# Reshaping a minibinder against a DUF2190 domain-containing protein

The starting design is a helical minibinder of 81 residues that lies across the strands of a DUF2190 domain-containing protein from Bacillota.

Target sequence: MNISLNGYGTGYVTLEAAEGLTEGVLAKISANHTAAAAGDGEAFIGPVLSVRDGLALCQLSGICTVAYTGGAPTLGYDMLAADASGGIKTTEAGGRTVLVTAVDSTAMTAEILL

Starting binder: SAEERWAKRIAERSLKAIEEGDEPETDADNMKYVNVAAQYVEASGMDKSPVRPIIVQMMQDPLDEQSKERLKNLLKYILSQ

Predicted complex (target, then binder):
């Protein structure tokens, strides 16, 4: 049975935080039980919401707001990868397809569903 | 299992940090610890009945005046099983 029981689309995982991992970046799995910052052009598991005591809370599902660089993500399904700055960019390969529900071109942020 | 041993280890580390005075600043800081507890409960296969309501409540309201004490007590309980 799943203990994370809110049932409303947001799921989390707590993992070991790789050296230098900070809140606000997108994470990848870098080793067993370990989250690291996703590198430029890489697929990601989700945003890092907290880093304390060498542990990171990562969001795996649900709605989040992420900064973007480059061209604005396309509303609807779009393929995104991590950028060099802890946010996302659109990509033709190597990323993950997510649902983009809103884009704010002034703030350069997008709401996405993971 | 390796997953259970890891989950137990991070629960023990989390309890120690809280007992030594860690002060979560945000809902996400506290949710990180609540999720540590949930992961160990799941990985260990222990009876979930006594703890499920507590974990659900804490995930819905992760940071309040009593959250640190509640989390400490939850971690102590699950680690004693």
């Amino acid at each position: 049975m799943n203990i994370s029981l809110n049932g409303y689309g947001t799921g989390y995982v707590t993992l070991e935080a790789a050296e230098g991992l900070t809140e606000g970046v997108l994470a990848k799995i870098s080793a067993n039980h370990t989250a690291a910052a996703a590198g430029d052009g890489e697929a990601f598991i989700g945003p890092v919401l907290s880093v304390r005591d060498g542990l990171a809370l990562c969001q795996l599902s649900g709605i989040c707001t992420v900064a973007y660089t480059g061209g604005a993500p396309t509303l609807g399904y779009d393929m995104l990868a991590a950028d060099a700055s802890g946010g996302i960019k659109t990509t033709e390969a190597g990323g993950r397809t997510v649902l983009v529900t809103a884009v704010d071109s002034t703030a350069m942020t997008a709401e996405i569903l993971l | 299992s390796a997953e259970e041993r890891w989950a137990k280890r991070i629960a023990e580390r989390s309890l120690k940090a809280i007992e030594e005075g860690d002060e979560p600043e945000t809902d996400a800081d506290n949710m990180k610890y609540v999720n540590v507890a949930a992961q160990y409960v799941e990985a260990s296969g222990m009876d979930k009945s006594p703890v499920r309501p507590i974990i659900v409540q804490m995930m819905q309201d992760p940071l309040d005046e009593q959250s640190k004490e509640r989390l400490k007590n939850l971690l102590k309980y699950i680690l004693s099983q």

All structures and binding outcomes here come from prediction, not measurement. Residues belong to the binder unless marked as the target's.

Helix 2 runs over target Thr14, Ser50, Leu55 and Leu57, with Lys32 in their midst. Helix 1 reaches target Glu16 and His33, and the loop between these helices meets target Arg52. Each round mutates the template, meaning the best design so far.

## Round 1: Lys32→Gln and Asn35→Thr

Q: In helix 2, Lys32 lies against target Arg52, Leu55, Ala56 and Leu57, while Asn35 hydrogen-bonds to target Thr14. Compared with the template, do Lys32→Gln and Asn35→Thr improve predicted binding?

A: Yes, predicted binding improves, and both mutations are kept. Gln32 adds a hydrogen bond to target Ser50, and Thr35 rests against target Val13, Thr14 and Leu57. Removing a positive charge beside target Arg52 may help, though either mutation could be responsible.

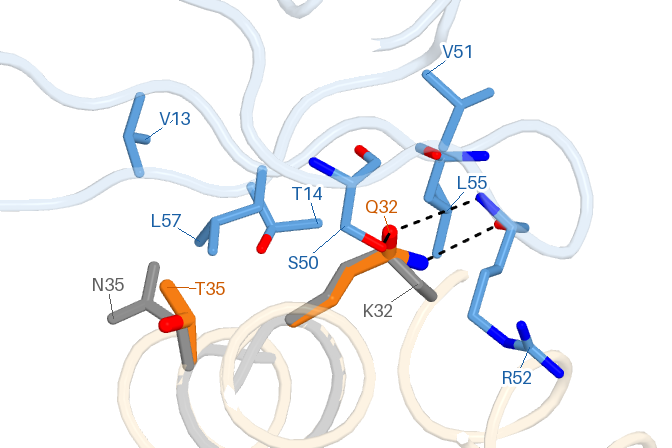
Lys32→Gln and Asn35→Thr near target Thr14, Ser50, Arg52 and Leu57, with old side chains gray, new ones orange and target residues blue. In every panel, a dashed line is a polar contact in that particular model; some don't hold up in repeat predictions, and the text doesn't count them.

## Round 2: Arg9→Ile, Glu23→Gln and Pro24→Phe

Q: Arg9 in helix 1 makes no lasting target contact. In the loop, Glu23's backbone hydrogen-bonds to target Arg52, which Pro24 grazes. In which direction do Arg9→Ile, Glu23→Gln and Pro24→Phe push predicted binding?

A: Downward. Gln23 keeps the backbone bond, while Ile9 and Phe24 find no steady partner. The contacts explain little, but losing proline may loosen the loop.

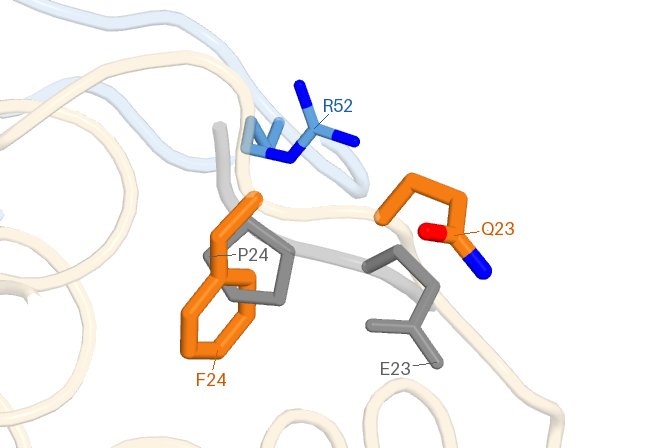
Glu23→Gln and Pro24→Phe beside target Arg52.

## Round 3: Asp22→Asn, Gln60→Tyr and Gln66→Glu

Q: Loop residue Asp22 forms a salt bridge with target Arg52. Gln60 in helix 3 and Gln66 in helix 4 lack steady target contacts. Do Asp22→Asn, Gln60→Tyr and Gln66→Glu hurt predicted binding?

A: No, they are predicted to help, and all join the template. Asn22 hydrogen-bonds to target Arg52 and Asp53, Tyr33 gains contacts with both, and Tyr60 brushes target Gly7 and Tyr8. A neutral amide plausibly suits this mixed-charge patch better than an acid, although its effect is not isolated.

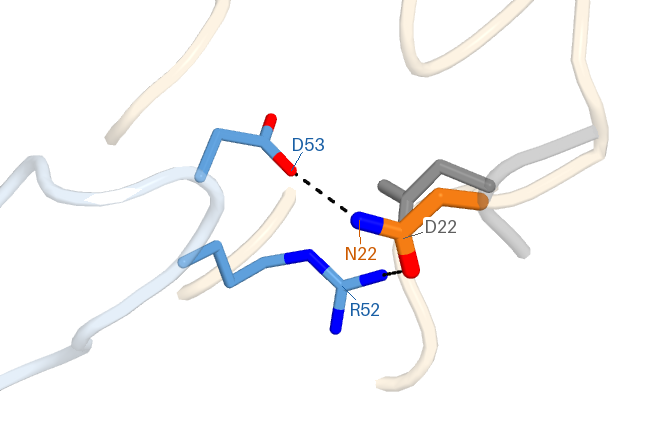
Asp22→Asn beside target Arg52 and Asp53.

## Round 4: Trp6→His and Val36→Leu

Q: Trp6 in helix 1 leans on target Leu15 and His33 and hydrogen-bonds to target Glu16. Val36 in helix 2 touches target Thr14. If the binder carried Trp6→His and Val36→Leu, would predicted binding get stronger?

A: No, it would be expected to weaken sharply. His6 touches target Glu16 and His33 but loses the hydrogen bond and the leucine contact, while Leu36 only skims target Thr14. The smaller ring probably cannot fill tryptophan's place.

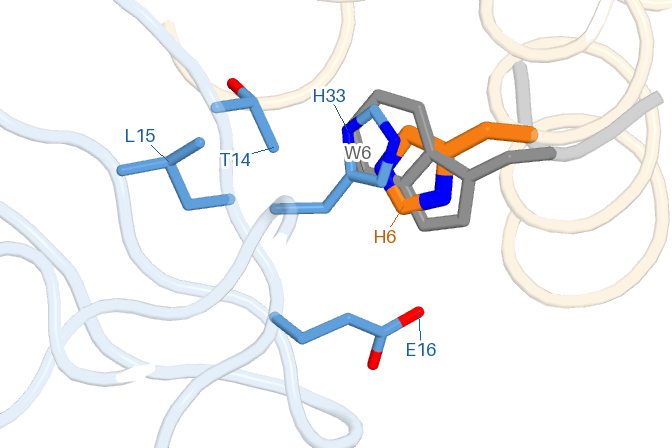
Trp6→His near target Leu15, Glu16 and His33.

## Round 5: Ile10→Met and Ala28→Asn

Q: Ile10 in helix 1 contacts target Leu55, and Ala28 in helix 2 contacts target Leu49. For someone considering an order, is the Ile10→Met, Ala28→Asn variant predicted to bind better or worse than the template?

A: Worse; predicted binding drops. Both contacts persist, and Asn28 even adds a hydrogen bond to the backbone of target Leu49. Stripping water from an amide or immobilizing methionine may cost more than that bond returns.

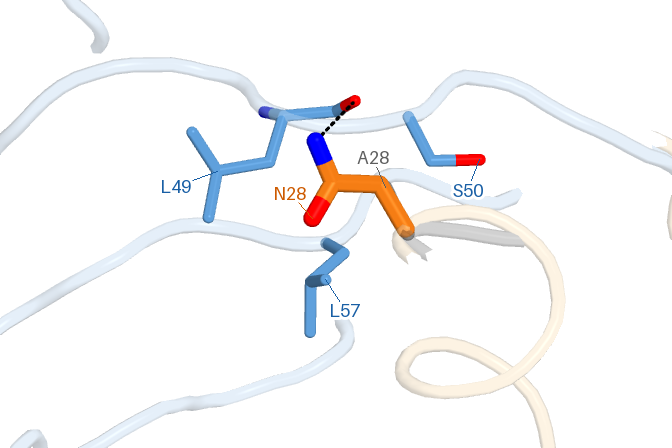
Ala28→Asn near target Leu49, Ser50 and Leu57.

## Round 6: Gln32→Leu and Ala38→Ile

Q: Gln32 hydrogen-bonds to target Ser50 and the backbone of target Arg52. Ala38, further along helix 2, has no steady target partner. Does predicted binding survive Gln32→Leu and Ala38→Ile intact?

A: Yes, and it is predicted to improve, so both are carried forward. Leu32 gives up those bonds but nestles among target Thr14, Ser50, Arg52, Leu55, Ala56 and Leu57. This carbon-rich surface seems to suit a hydrophobic side chain, though Ile38 could contribute without touching the target.

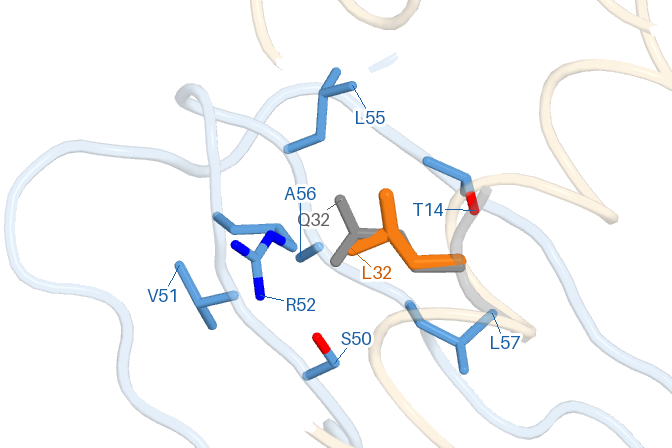
Gln32→Leu among target Thr14, Ser50, Arg52, Leu55 and Leu57.

## Round 7: Ala28→Tyr, Asp29→Glu and Gln39→Trp

Q: Along helix 2, Ala28 touches target Leu49, Asp29 bonds to target Ser50 and Arg52, and Gln39 hydrogen-bonds to the backbone of target Thr14. Do Ala28→Tyr, Asp29→Glu and Gln39→Trp improve on the template's predicted binding?

A: No, predicted binding declines steeply. Tyr28 reaches target Leu57, Trp39 meets target Val13, and Glu29 retains the salt bridge to target Arg52. The hydrogen bonds from positions 29 and 39 to target Ser50 and Thr14 disappear, and added bulk apparently cannot compensate.

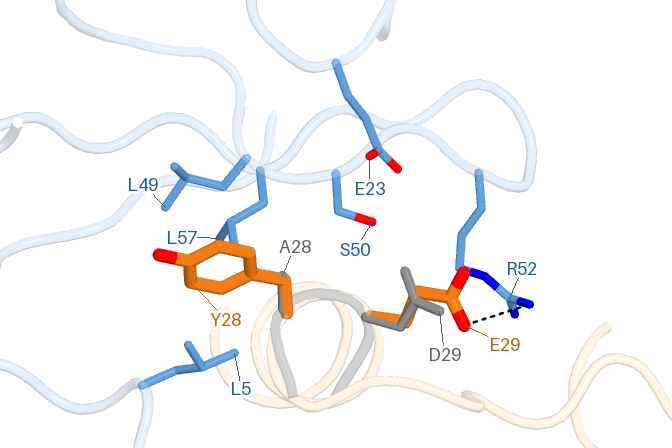
Asp29→Glu and Ala28→Tyr near target Glu23, Leu49, Ser50 and Arg52.

## Round 8: Glu3→Arg and Pro24→Ser

Q: Glu3 in helix 1 hydrogen-bonds to target His33, and Pro24 grazes target Arg52. Which way do Glu3→Arg and Pro24→Ser move computed binding?

A: Downward. Arg3 loses hold of the histidine, while Ser24 keeps the glancing contact. An acid is probably the better partner for target His33, and a more flexible loop could add to the loss.

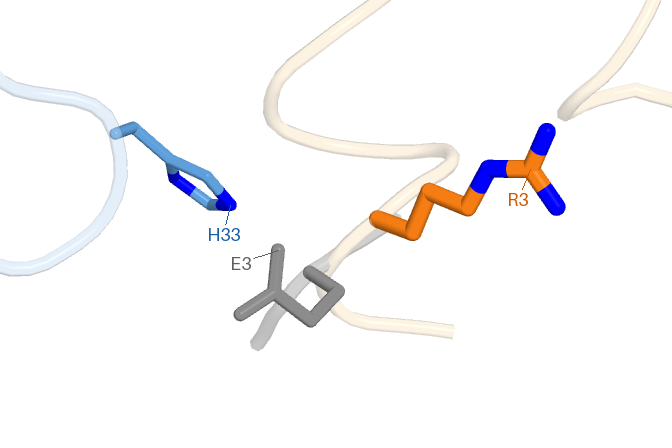
Glu3→Arg beside target His33.

## Round 9: Glu23→Thr and Tyr33→Asp

Q: The binder's Glu23 bonds through its backbone to target Arg52, and Tyr33 in helix 2 hydrogen-bonds to target Arg52 and Asp53. Do Glu23→Thr and Tyr33→Asp hurt predicted binding?

A: Yes, predicted binding suffers badly. The binder cannot be placed reliably, so its new contacts are unknown. One possibility is that Asp33 forfeits the ring's packing while repelling target Asp53.

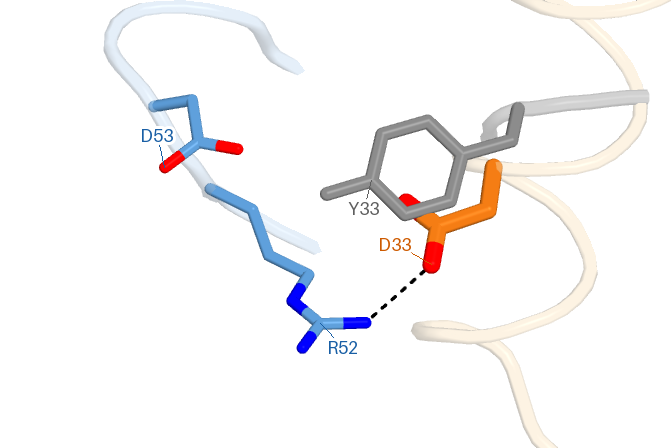
Tyr33→Asp with target Arg52 and Asp53.

## Round 10: Glu3→Leu, Arg13→Tyr and Pro24→Gln

Q: Arg13 in helix 1 forms a salt bridge with target Glu16 and bonds to the backbone of target Asp53. Glu3 holds target His33, and Pro24 brushes target Arg52. Would Glu3→Leu, Arg13→Tyr and Pro24→Gln strengthen modelled binding?

A: No, modelled binding would weaken greatly. Neither Leu3 nor Tyr13 engages the target steadily, and Asn22, Leu32 and Tyr33 lose contacts with target Arg52. Removing polar anchors from helix 1 may disturb the wider interface.

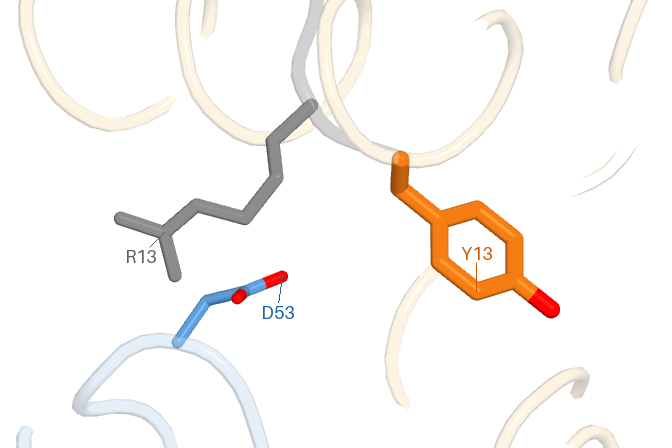
Arg13→Tyr near target Asp53, with the old binder laid onto the new pose.

## Round 11: Ser14→Gln and Pro24→Glu

Q: Ser14 in helix 1 lightly touches target Asp53 and Leu55, as Pro24 does target Arg52. Before ordering the Ser14→Gln, Pro24→Glu variant, should one expect better or worse binding?

A: Much worse; predicted binding plunges. Neither new side chain finds a steady partner. Arg13 gains a salt bridge to target Asp53, but Glu3 leaves target His33 and Trp6 leaves target Leu15, suggesting that a larger residue 14 displaces helix 1.

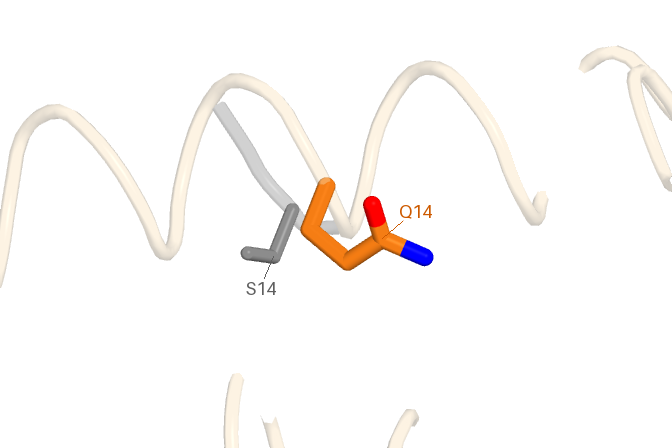
Ser14→Gln, with the old binder laid onto the new pose and no target residue near enough to draw.

## Round 12: Glu3→Leu, Leu32→Asn and Tyr33→Ile

Q: Glu3 bonds to target His33, Leu32 covers the patch around target Leu55, and Tyr33 bonds to target Arg52 and Asp53. Does predicted binding survive Glu3→Leu, Leu32→Asn and Tyr33→Ile intact?

A: No, it is predicted to weaken. Asn32 hydrogen-bonds to target Thr14, Ser50 and the backbone of target Leu55, but Leu3 scarcely reaches target His33. Ile33 retains only packing against target Arg52, and Asp29 loses its salt bridge. The new bonds seemingly fail to repay these losses.

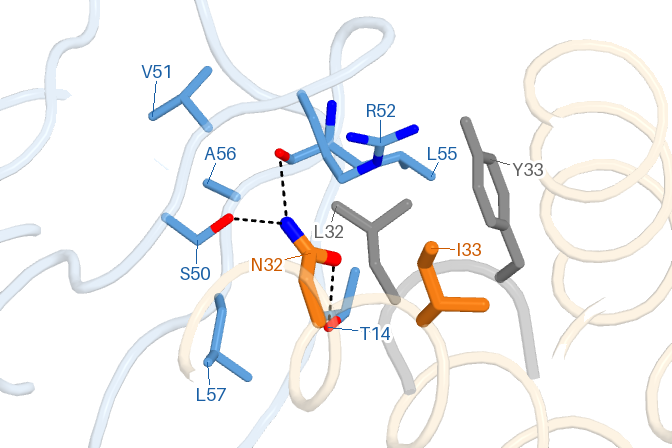
Leu32→Asn and Tyr33→Ile near target Thr14, Ser50, Arg52 and Leu55.

## Round 13: Glu3→Ile and Pro24→Arg

Q: Glu3 hydrogen-bonds to target His33, and Pro24 skims target Arg52. Relative to the template, do Glu3→Ile and Pro24→Arg improve computed binding?

A: No, computed binding declines. Ile3 and Arg24 make only faint contact, and Asn22 loses a hydrogen bond to target Arg52. Isoleucine cannot replace glutamate's hydrogen bond, which may matter alongside the missing proline.

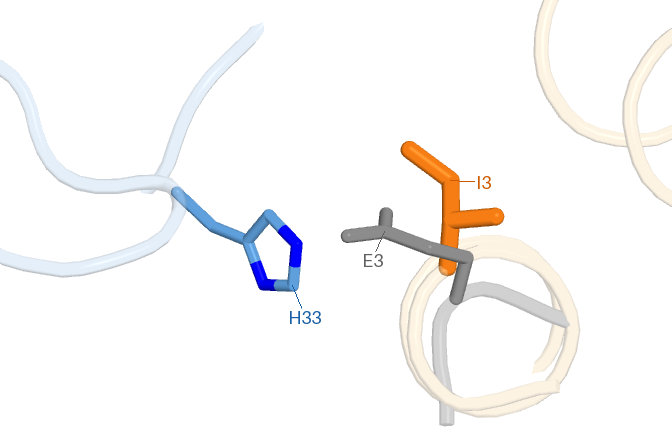
Glu3→Ile beside target His33.

## Round 14: Leu32→Phe and Thr35→Asp

Q: Leu32 fills the central patch, its backbone bonded to target Thr14. Thr35 rests on target Tyr12, Val13, Thr14 and Leu57. In which direction do Leu32→Phe and Thr35→Asp push predicted binding?

A: Far downward. Phe32 keeps leucine's neighbors but loses the backbone bond. Asp35 hydrogen-bonds to target Thr14 yet leaves target Val13, and placing its charge against target Tyr12 and Leu57 is probably costly.

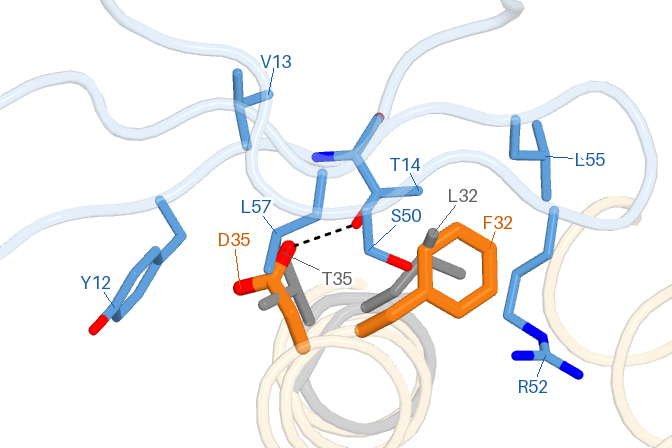
Leu32→Phe and Thr35→Asp near target Tyr12, Val13, Thr14 and Leu57.

## Round 15: Met31→Arg, Leu32→Phe and Thr35→Val

Q: Met31 in helix 2 lies on target Tyr12 and Leu57, while Leu32 and Thr35 both touch target Thr14 and Leu57. Do Met31→Arg, Leu32→Phe and Thr35→Val hurt predicted binding?

A: Yes, they lower predicted binding. Each position keeps its partners, so the contacts offer no clear explanation. Arginine's charge may suit this nonpolar surface poorly, or phenylalanine may crowd it.

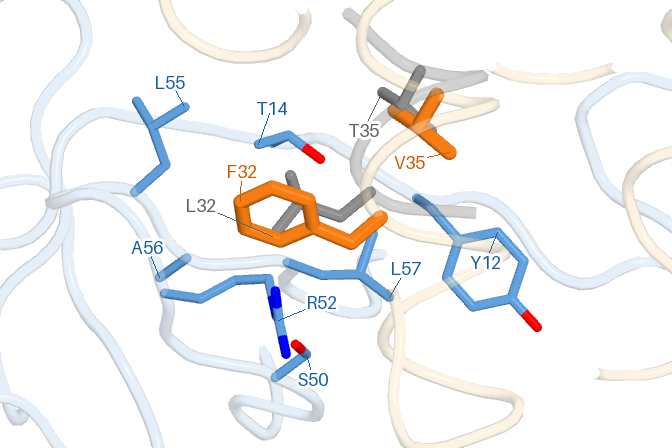
Leu32→Phe and Thr35→Val near target Tyr12, Thr14, Leu55 and Leu57.

## Round 16: Ser14→His and Gln39→Tyr

Q: Ser14 grazes target Asp53 and Leu55, and Gln39 bonds to the backbone of target Thr14. If the binder carried Ser14→His and Gln39→Tyr, would predicted binding get stronger?

A: No, it would be expected to become far weaker. Neither ring settles on the target. Thr35 gains a hydrogen bond to target Thr14, but Glu3 loses target His33 and Trp6 loses target Leu15. This echoes round 11 and again suggests little room at position 14.

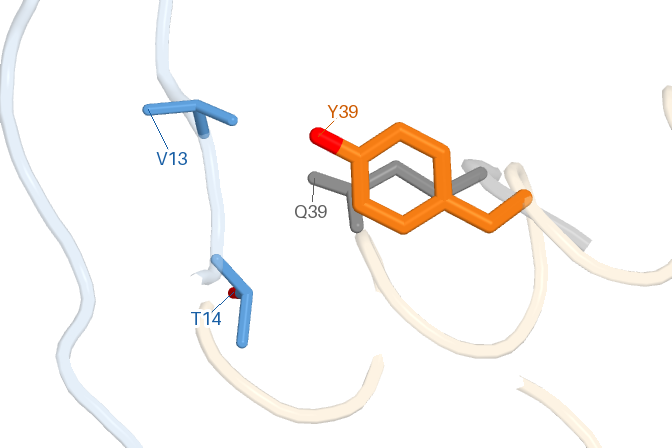
Gln39→Tyr near target Val13 and Thr14.

## Round 17: Ala17→Gly and Tyr33→Leu

Q: Ala17 in helix 1 touches target Asp53, and Tyr33 hydrogen-bonds to target Arg52 and Asp53. As a candidate to order, is the Ala17→Gly, Tyr33→Leu variant predicted to bind better or worse?

A: Neither; predicted binding is about the same, and the template stays. Gly17 just brushes target Asp53, while Leu33 lies against target Arg52 without hydrogen bonds. Tyrosine's packing may therefore matter more than its hydroxyl.

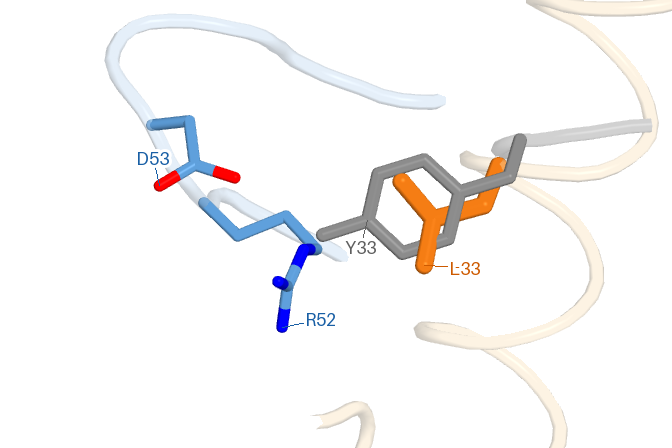
Tyr33→Leu beside target Arg52 and Asp53.

## Round 18: Pro24→Leu, Glu25→Gln and Leu32→Ile

Q: Loop residues Pro24 and Glu25 skim target Arg52, while Leu32 occupies the central patch. Does modelled binding come through Pro24→Leu, Glu25→Gln and Leu32→Ile intact?

A: No, modelled binding weakens severely. Ile32 gains target Val51 but stops packing against target Thr14 and Ala56, and Asn22 loses a hydrogen bond to target Arg52. Branching nearer the backbone may fit poorly, though the loop mutations could share the blame.

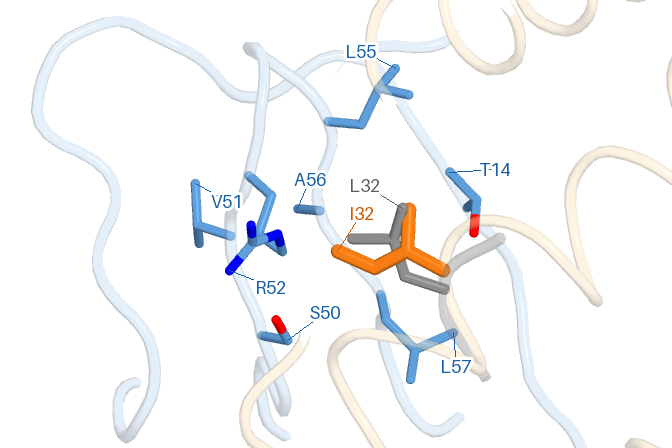
Leu32→Ile among target Thr14, Val51, Arg52, Ala56 and Leu57.

## Round 19: Glu25→Pro and Met31→Phe

Q: Glu25 brushes target Arg52, and Met31 rests on target Tyr12 and Leu57. Compared with the template, do Glu25→Pro and Met31→Phe improve predicted binding?

A: No, predicted binding declines. Both positions keep their partners, but Ala28 loses target Leu49 and Leu32 loses target Arg52. A rigid ring or an altered loop may nudge helix 2 out of place.

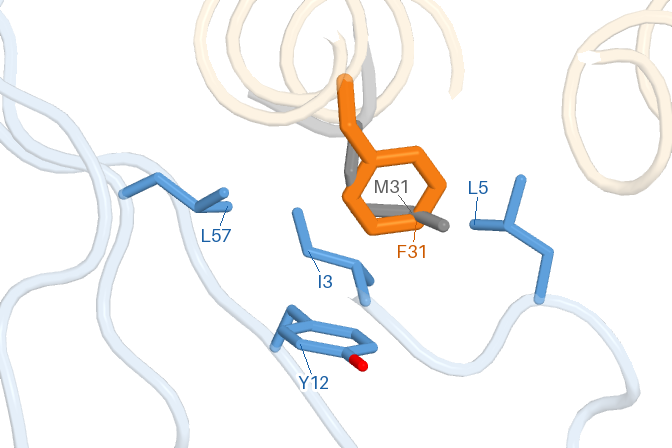
Met31→Phe near target Ile3, Leu5, Tyr12 and Leu57.

## The resulting design

The best design is the template from round 6, which is predicted to bind far better than the start and has a confidently modelled interface. It carries Asp22→Asn, Lys32→Leu (by way of glutamine), Asn35→Thr, Ala38→Ile, Gln60→Tyr and Gln66→Glu.

Final binder: SAEERWAKRIAERSLKAIEEGNEPETDADNMLYVTVAIQYVEASGMDKSPVRPIIVQMMYDPLDEESKERLKNLLKYILSQ

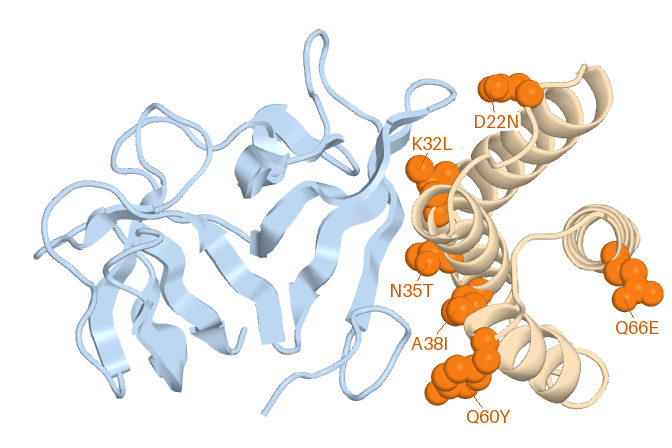
The final complex, with the target pale blue, the binder pale orange and side chains that differ from the start as orange spheres.

## What this target wants from a binder

Because mutations always come in groups here, preferences at single positions are inferences. At the center, the predictions favor uncharged, moderately sized side chains: Leu32 among target Thr14, Arg52, Leu55 and Leu57, flanked by Met31, Thr35, Val36 and a small Ala28.

Around that core, they favor matched polar partners. Glu3 meets target His33, the large Trp6 and positive Arg13 engage target Glu16, and Gln39 reaches the backbone of target Thr14. Target Arg52 is held by acidic Asp29, neutral Asn22 and a side chain that packs against it from position 33, where tyrosine or leucine appears acceptable.

The predictions disfavor charge at positions 31, 32, 33 and 35, phenylalanine or isoleucine in place of Leu32, and extra bulk at positions 14, 28 and 39. They also favor keeping Glu3 and Pro24, since every variant replacing either fares worse, and they give little reason to trade well-fitted nonpolar packing for extra hydrogen bonds.